# Designing a minibinder against a Leptospira PF01934 family protein

Target sequence: MFLKRAFVRSIEIIGEASNKLSDTFKKKYPEPEWRKFSATRNHLIHGYFIVDYEIVWDLVNNKIPILEKQIKEILQKEKTLFD

Starting binder, 94 residues: EEEEEEEEEEEEEEAGEGGREKIRRLRRLMDRLLDMLDETRDPKERLAIQSELLNALKLEEQISDGKEEGDEEDIKIIIRALRVMREEIRRLRQ

Modelled complex:
Amino acid sequence: MFLKRAFVRSIEIIGEASNKLSDTFKKKYPEPEWRKFSATRNHLIHGYFIVDYEIVWDLVNNKIPILEKQIKEILQKEKTLFD
Amino acid sequence: EEEEEEEEEEEEEEAGEGGREKIRRLRRLMDRLLDMLDETRDPKERLAIQSELLNALKLEEQISDGKEEGDEEDIKIIIRALRVMREEIRRLRQ
């Protein structure tokens, strides 16, 4: 129960940060599903205050590991830019 | 007798530095929270630590939003949130 809430909060934060990334940056690194993650909060909530934890679990198992790998690759490529 | 005004005013001048100083303090807090998460086994305590981490990440995002260089900060926010999820996935596999 409480572990699922931490996943939902993490996904929300990822979505908001993905939305704030510049269009130039997202065009430079188009492999991550930036738009899908920025919209994820709207897909997780059914009606008022109802979170679909089955969708949360699917994201955690199937999409989050891919995103993590993609972000790590981006960080390595941007090392000299972010220094 | 100007007791202590000079010293306190000098310390407050650095507080006007803005978002970079606040972000640095938040990052130190988040590093400590990540260490606590690695050491904590109780699920309720882990959730509380994760909640504090996510609140700190949200605040870091808000501070950086008003400045350029937002892409680097936004990417770092994402990877920290992914680390929180990864730690919980790892514990579920135990």

The site is a largely helical surface of the target, formed mainly by M1 to F25 and V60 to L75. Every structure and outcome here is a computed prediction, and nothing comes from an assay. Substitutions are always in the binder, and each mutant is compared with the parent sequence, the best design so far. The starting binder has no reliably modelled position on the target.

1. Do E61D in helix 2 and R86F in helix 3, where neither old residue has a defined contact, improve recognition of the target? No, predicted recognition is unaffected. Shortening an acid and adding an aromatic ring leave the binder's position unresolved.

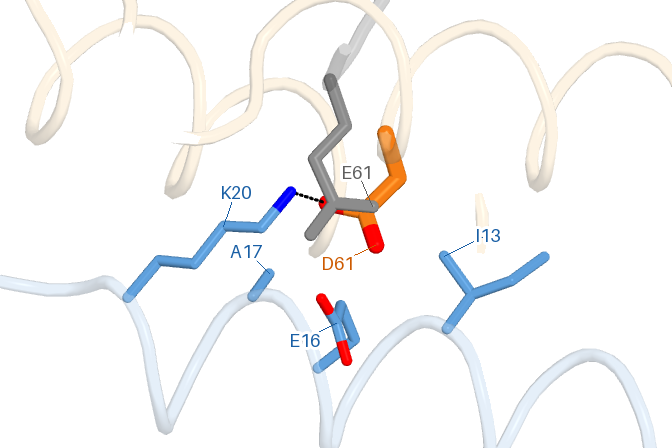
E61D near target I13, E16, A17 and K20, with the old side chain gray, the new one orange and target residues blue. Here and below, any dashes link polar atoms that lie close in one sampled model; some don't hold up in repeat predictions, and the text doesn't count them.

2. With no known partners at the three positions, does the L54I, N55D, E88V mutant retain, exceed or fall short of the parent sequence's binding? It is predicted to retain it. No dependable binding mode emerges.

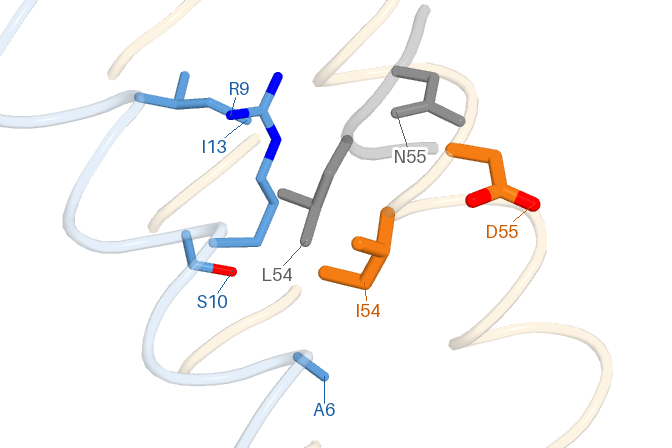
L54I and N55D near target A6, R9, S10 and I13.

3. L47 and L92 also lack established contacts. Is the L47K, L92M mutant worth synthesizing for tighter binding? Probably not, as computed binding looks unchanged. K47 rests against target L3 and M92 against target F7, but these contacts are apparently too little to help.

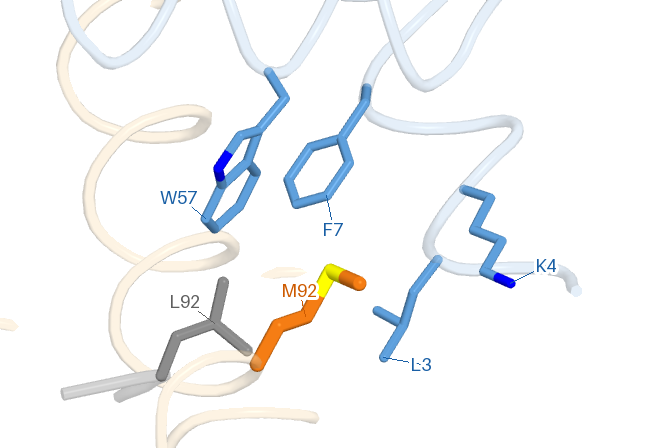
L92M near target L3, K4, F7 and W57.

4. Is replacing two acids of unknown placement, through D65W and E72Y, a gain or a loss? Seemingly a wash in the prediction. Aromatic rings can bury a lot of surface, yet these do not settle the binder anywhere.

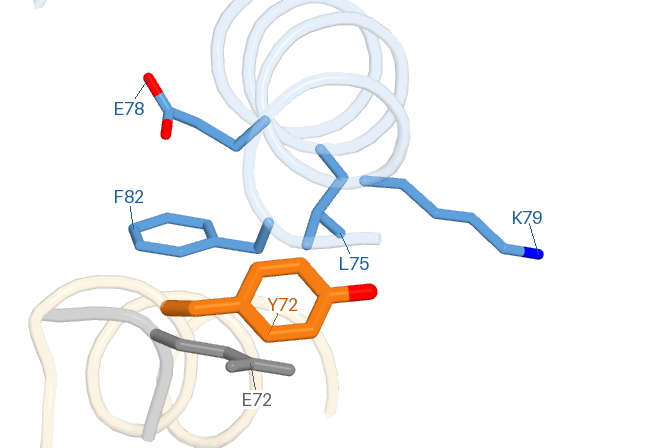
E72Y near target L75, E78, K79 and F82.

5. Do K44L, D65K and I89A, again at positions without defined partners, favour binding or disfavour it? Neither, the model suggests. The arrangement remains uncertain, and the starting binder is still the parent sequence.

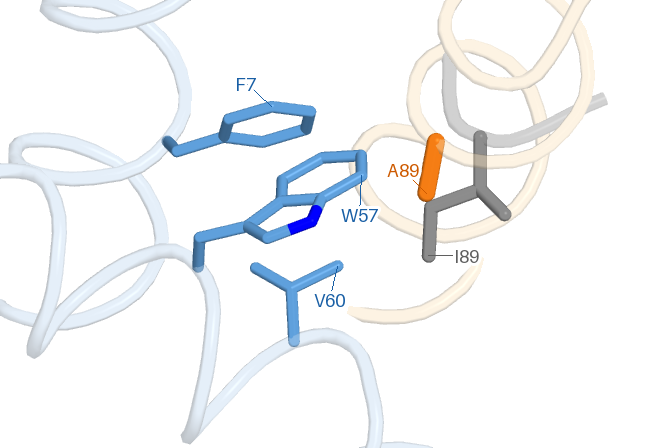
I89A near target F7, W57 and V60.

6. What do E61Q, D74R and I79M, where the old residues have no assignable contacts, do for binding? They are predicted to favour it, and all three are kept. Q61 hydrogen-bonds to the backbone of target I13 and lies against E16. R74 meets target K20 and L21, while M79 packs among target E68, I71, K72 and L75. Flexible methionine may suit that partly nonpolar patch, but no single substitution can take the credit.

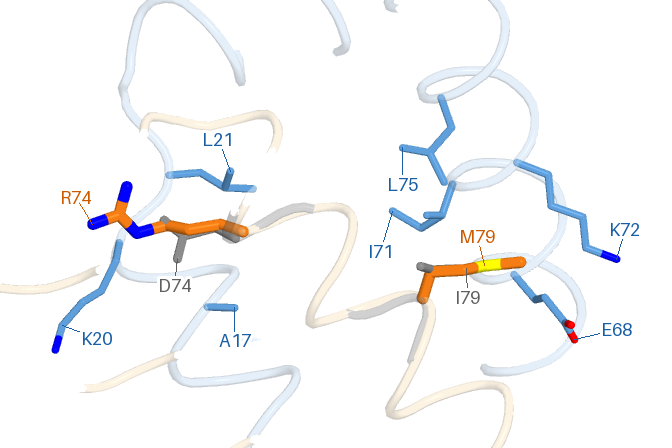
I79M and D74R near target A17, K20, L21, E68, I71, K72 and L75.

7. Binder E88 lies against target F7. Does E88T improve recognition? No, computed recognition stays about level, so the parent sequence stands. T88 touches target L3 as well as F7, while binder L92 loses F7, and the changes may cancel.

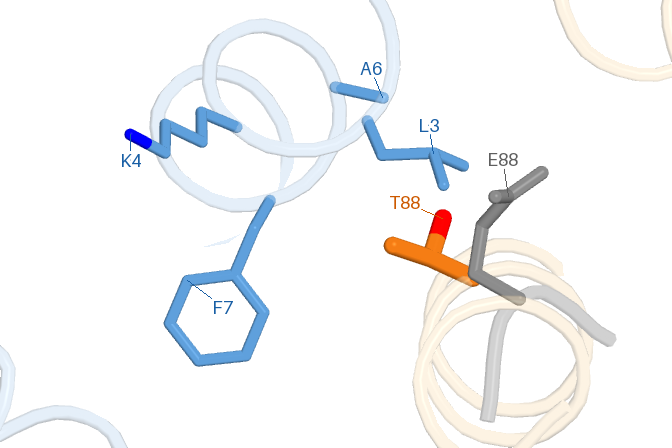
E88T near target L3, K4, A6 and F7.

8. Binder Q61 engages target I13 and E16, and binder R91 has no lasting partner. Does the Q61D, R91L mutant match, surpass or trail the parent sequence? It surpasses it in predicted binding and takes its place. D61 forms a salt bridge with target K20, and L91 packs against target L3. Binder D65 also moves clear of the like-charged target E16. The better charge pairing, the nonpolar contact or both could be responsible.

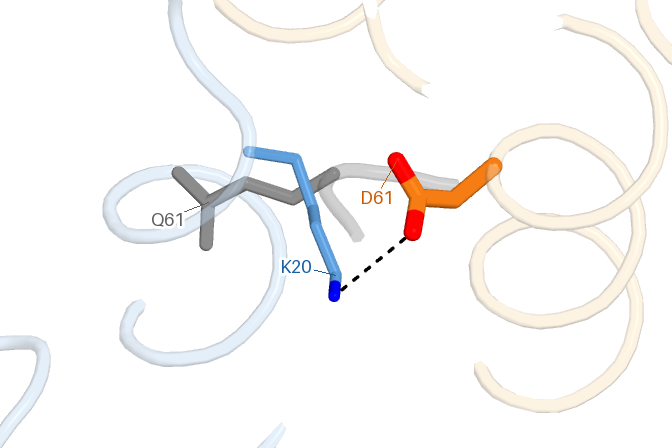
Q61D and target K20, with the old binder superimposed on the new pose.

9. Binder E88 now contacts target L3, A6 and F7 and hydrogen-bonds to S10 and the F7 backbone, while binder L92 touches target L3. Is the E88R, L92A mutant worth making? No, it is expected to bind far worse. R88 keeps the packing but neither hydrogen bond, and A92 hardly reaches L3. Losing polar and nonpolar contacts together plausibly loosens this end of helix 3.

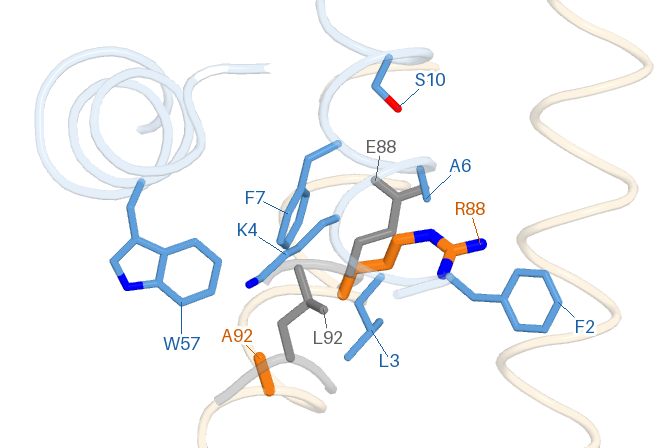
E88R and L92A near target F2, L3, K4, A6, F7, S10 and W57.

10. Binder L47 contacts target F2, R5, A6 and R9, binder R83 grazes target E68, and binder M85 sits among target F7, S10, I11 and I64. Are L47D, R83Q and M85F a gain or a loss? Seemingly a loss in modelled binding. D47 and Q83 hold no steady contact, and F85 trades target S10 for V60. Giving up leucine's broad packing is a likely cost, though the rigid ring may also fit poorly.

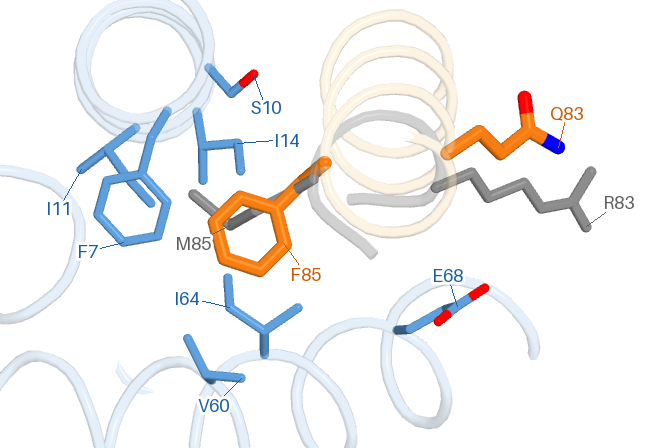
M85F and R83Q near target F7, S10, I11, I14, V60, I64 and E68.

11. Binder I78 packs against target A17 and I71, binder L91 meets target L3, and binder R93 hydrogen-bonds to target N61. Do I78T, L91V and R93Y help or hinder? They are predicted to hinder binding. T78 only brushes target I14, A17 and S18, V91 keeps L3, and Y93 exchanges the hydrogen bond for packing on target W57. Small, polar threonine may underfill a hydrophobic pocket, although its effect is not isolated.

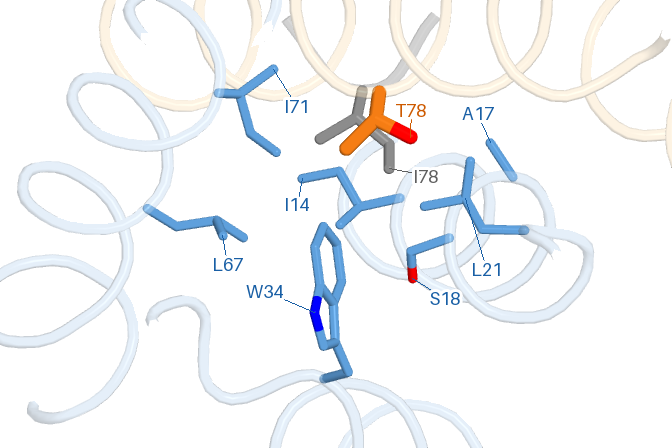
I78T near target I14, A17, S18, L21, W34, L67 and I71.

12. How does M85L, at the position facing target F7, S10, I11 and I64, affect binding? It improves predicted binding and is carried forward. L85 has the same partners, and binder E88 even loses its bond to the target F7 backbone, so contacts alone do not explain the gain. Leucine may fit more snugly, with less flexibility to give up on binding.

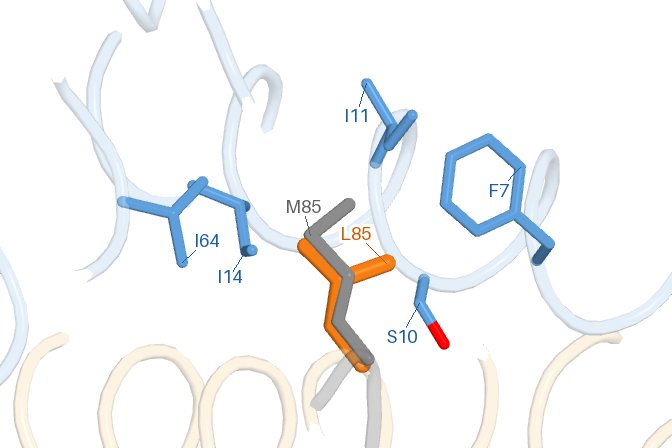
M85L near target F7, S10, I11, I14 and I64.

13. Binder L47 touches target F2, R5 and R9, binder L54 touches target R9, E12, I13 and E16, and binder I78 touches target A17, S18 and I71. Do L47S, L54D and I78W improve recognition? No, predicted recognition worsens sharply, and the binder no longer has a dependable position. Two hydrophobic contacts turn polar and tryptophan may crowd the pocket, any of which could contribute.

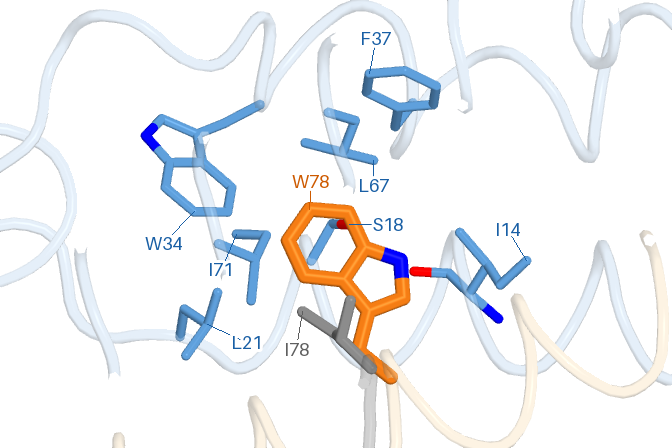
I78W near target I14, S18, L21, W34, F37, L67 and I71.

14. Does I78M alone, starting from those same contacts with target A17, S18 and I71, retain, exceed or fall short of the parent sequence's binding? It retains it in the model and is not adopted. M78 additionally reaches target W34, but binder D71 loses its packing on target S22. The pocket seems to accept either aliphatic side chain.

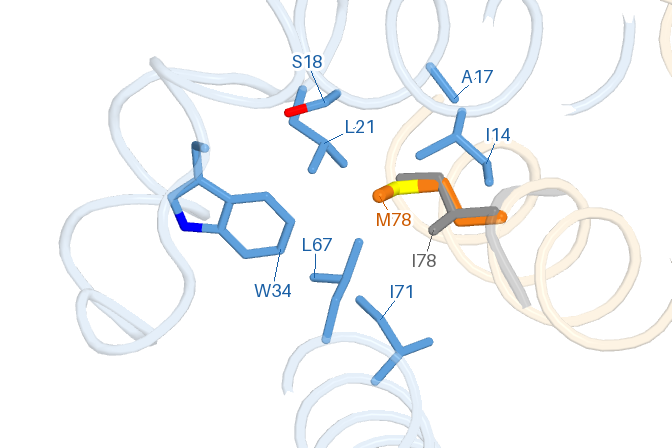
I78M near target I14, A17, S18, L21, W34, L67 and I71.

15. Binder Q50 lies on target R9 and I13 and hydrogen-bonds to S10, binder D61 pairs with target K20, and I78 occupies its pocket. Is the Q50I, D61Q, I78M mutant worth synthesizing? Yes, it is predicted to bind far better and becomes the parent sequence. I50 only skims target A6, Q61 regains the target I13 backbone bond, and M78 contacts target A17, W34, L67 and I71. Binder L47 shifts from target R5 and R9 toward M1 and L3. Since I78M alone changes little, the gain probably involves the other substitutions, perhaps by reseating helix 2.

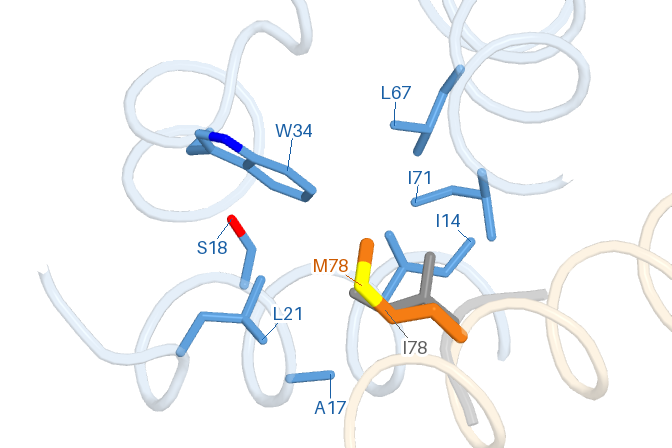
I78M in the triple mutant, near target I14, A17, S18, L21, W34, L67 and I71.

16. Binder L54 packs against target A6, R9 and S10, binder D65 sits near the like-charged target E16, and binder L91 touches target L3. Are L54I, D65N and L91F a gain or a loss? Seemingly a large loss in computed binding. N65 hydrogen-bonds to E16 and F91 keeps L3, but I54 loses S10, and binder L47 and S51 let go of target M1. The altered nonpolar shapes may disturb packing more than the new bond can repay.

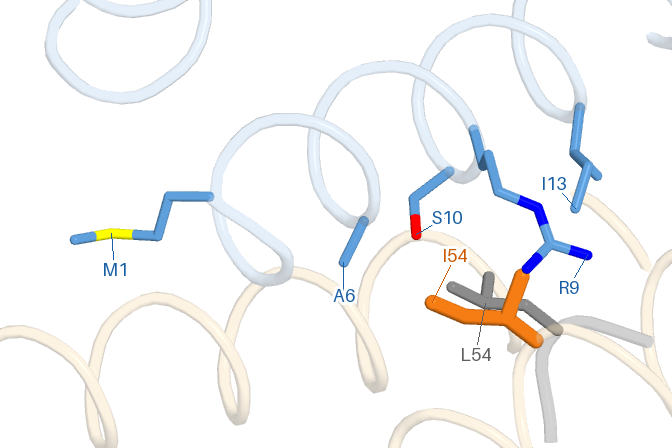
L54I near target M1, A6, R9, S10 and I13.

The best design is mutant 15, which carries Q50I, E61Q, D74R, I78M, I79M, M85L and R91L. It has a confidently modelled interface and far better predicted binding than the start.

Final sequence: EEEEEEEEEEEEEEAGEGGREKIRRLRRLMDRLLDMLDETRDPKERLAIISELLNALKLEQQISDGKEEGDEERIKIMMRALRVLREEIRLLRQ

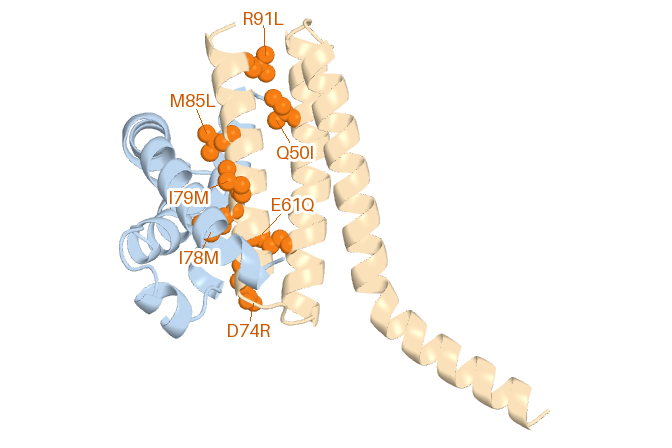
The final complex, with the target pale blue, the binder pale orange and side chains that differ from the start as orange spheres.

The predictions favour aliphatic side chains along two binder helices. On helix 3, M78, M79 and L82 gather around target I71, and L85, I89, L91 and L92 cover the patch containing target L3, F7, V60 and I64. Leucine at 85 is the only gain traced to a single substitution. On helix 2, L47 meets the target's N terminus and L54 lies against target A6, R9 and S10.

Polar binder residues complete the modelled interface: N55 bonds to target R9, Q61 to the I13 backbone, D71 to S22 and E88 to S10, while R86 pairs with target E68. Position 61 appears in improved mutants as both glutamine and aspartate, so its preference probably depends on context.

The predictions argue against polar residues at binder positions 47 and 54, threonine or tryptophan at 78, replacing leucine at 54, 91 or 92 in the established interface, and arginine at 88. Each warning comes from mutants with several substitutions, so the individual blame remains uncertain.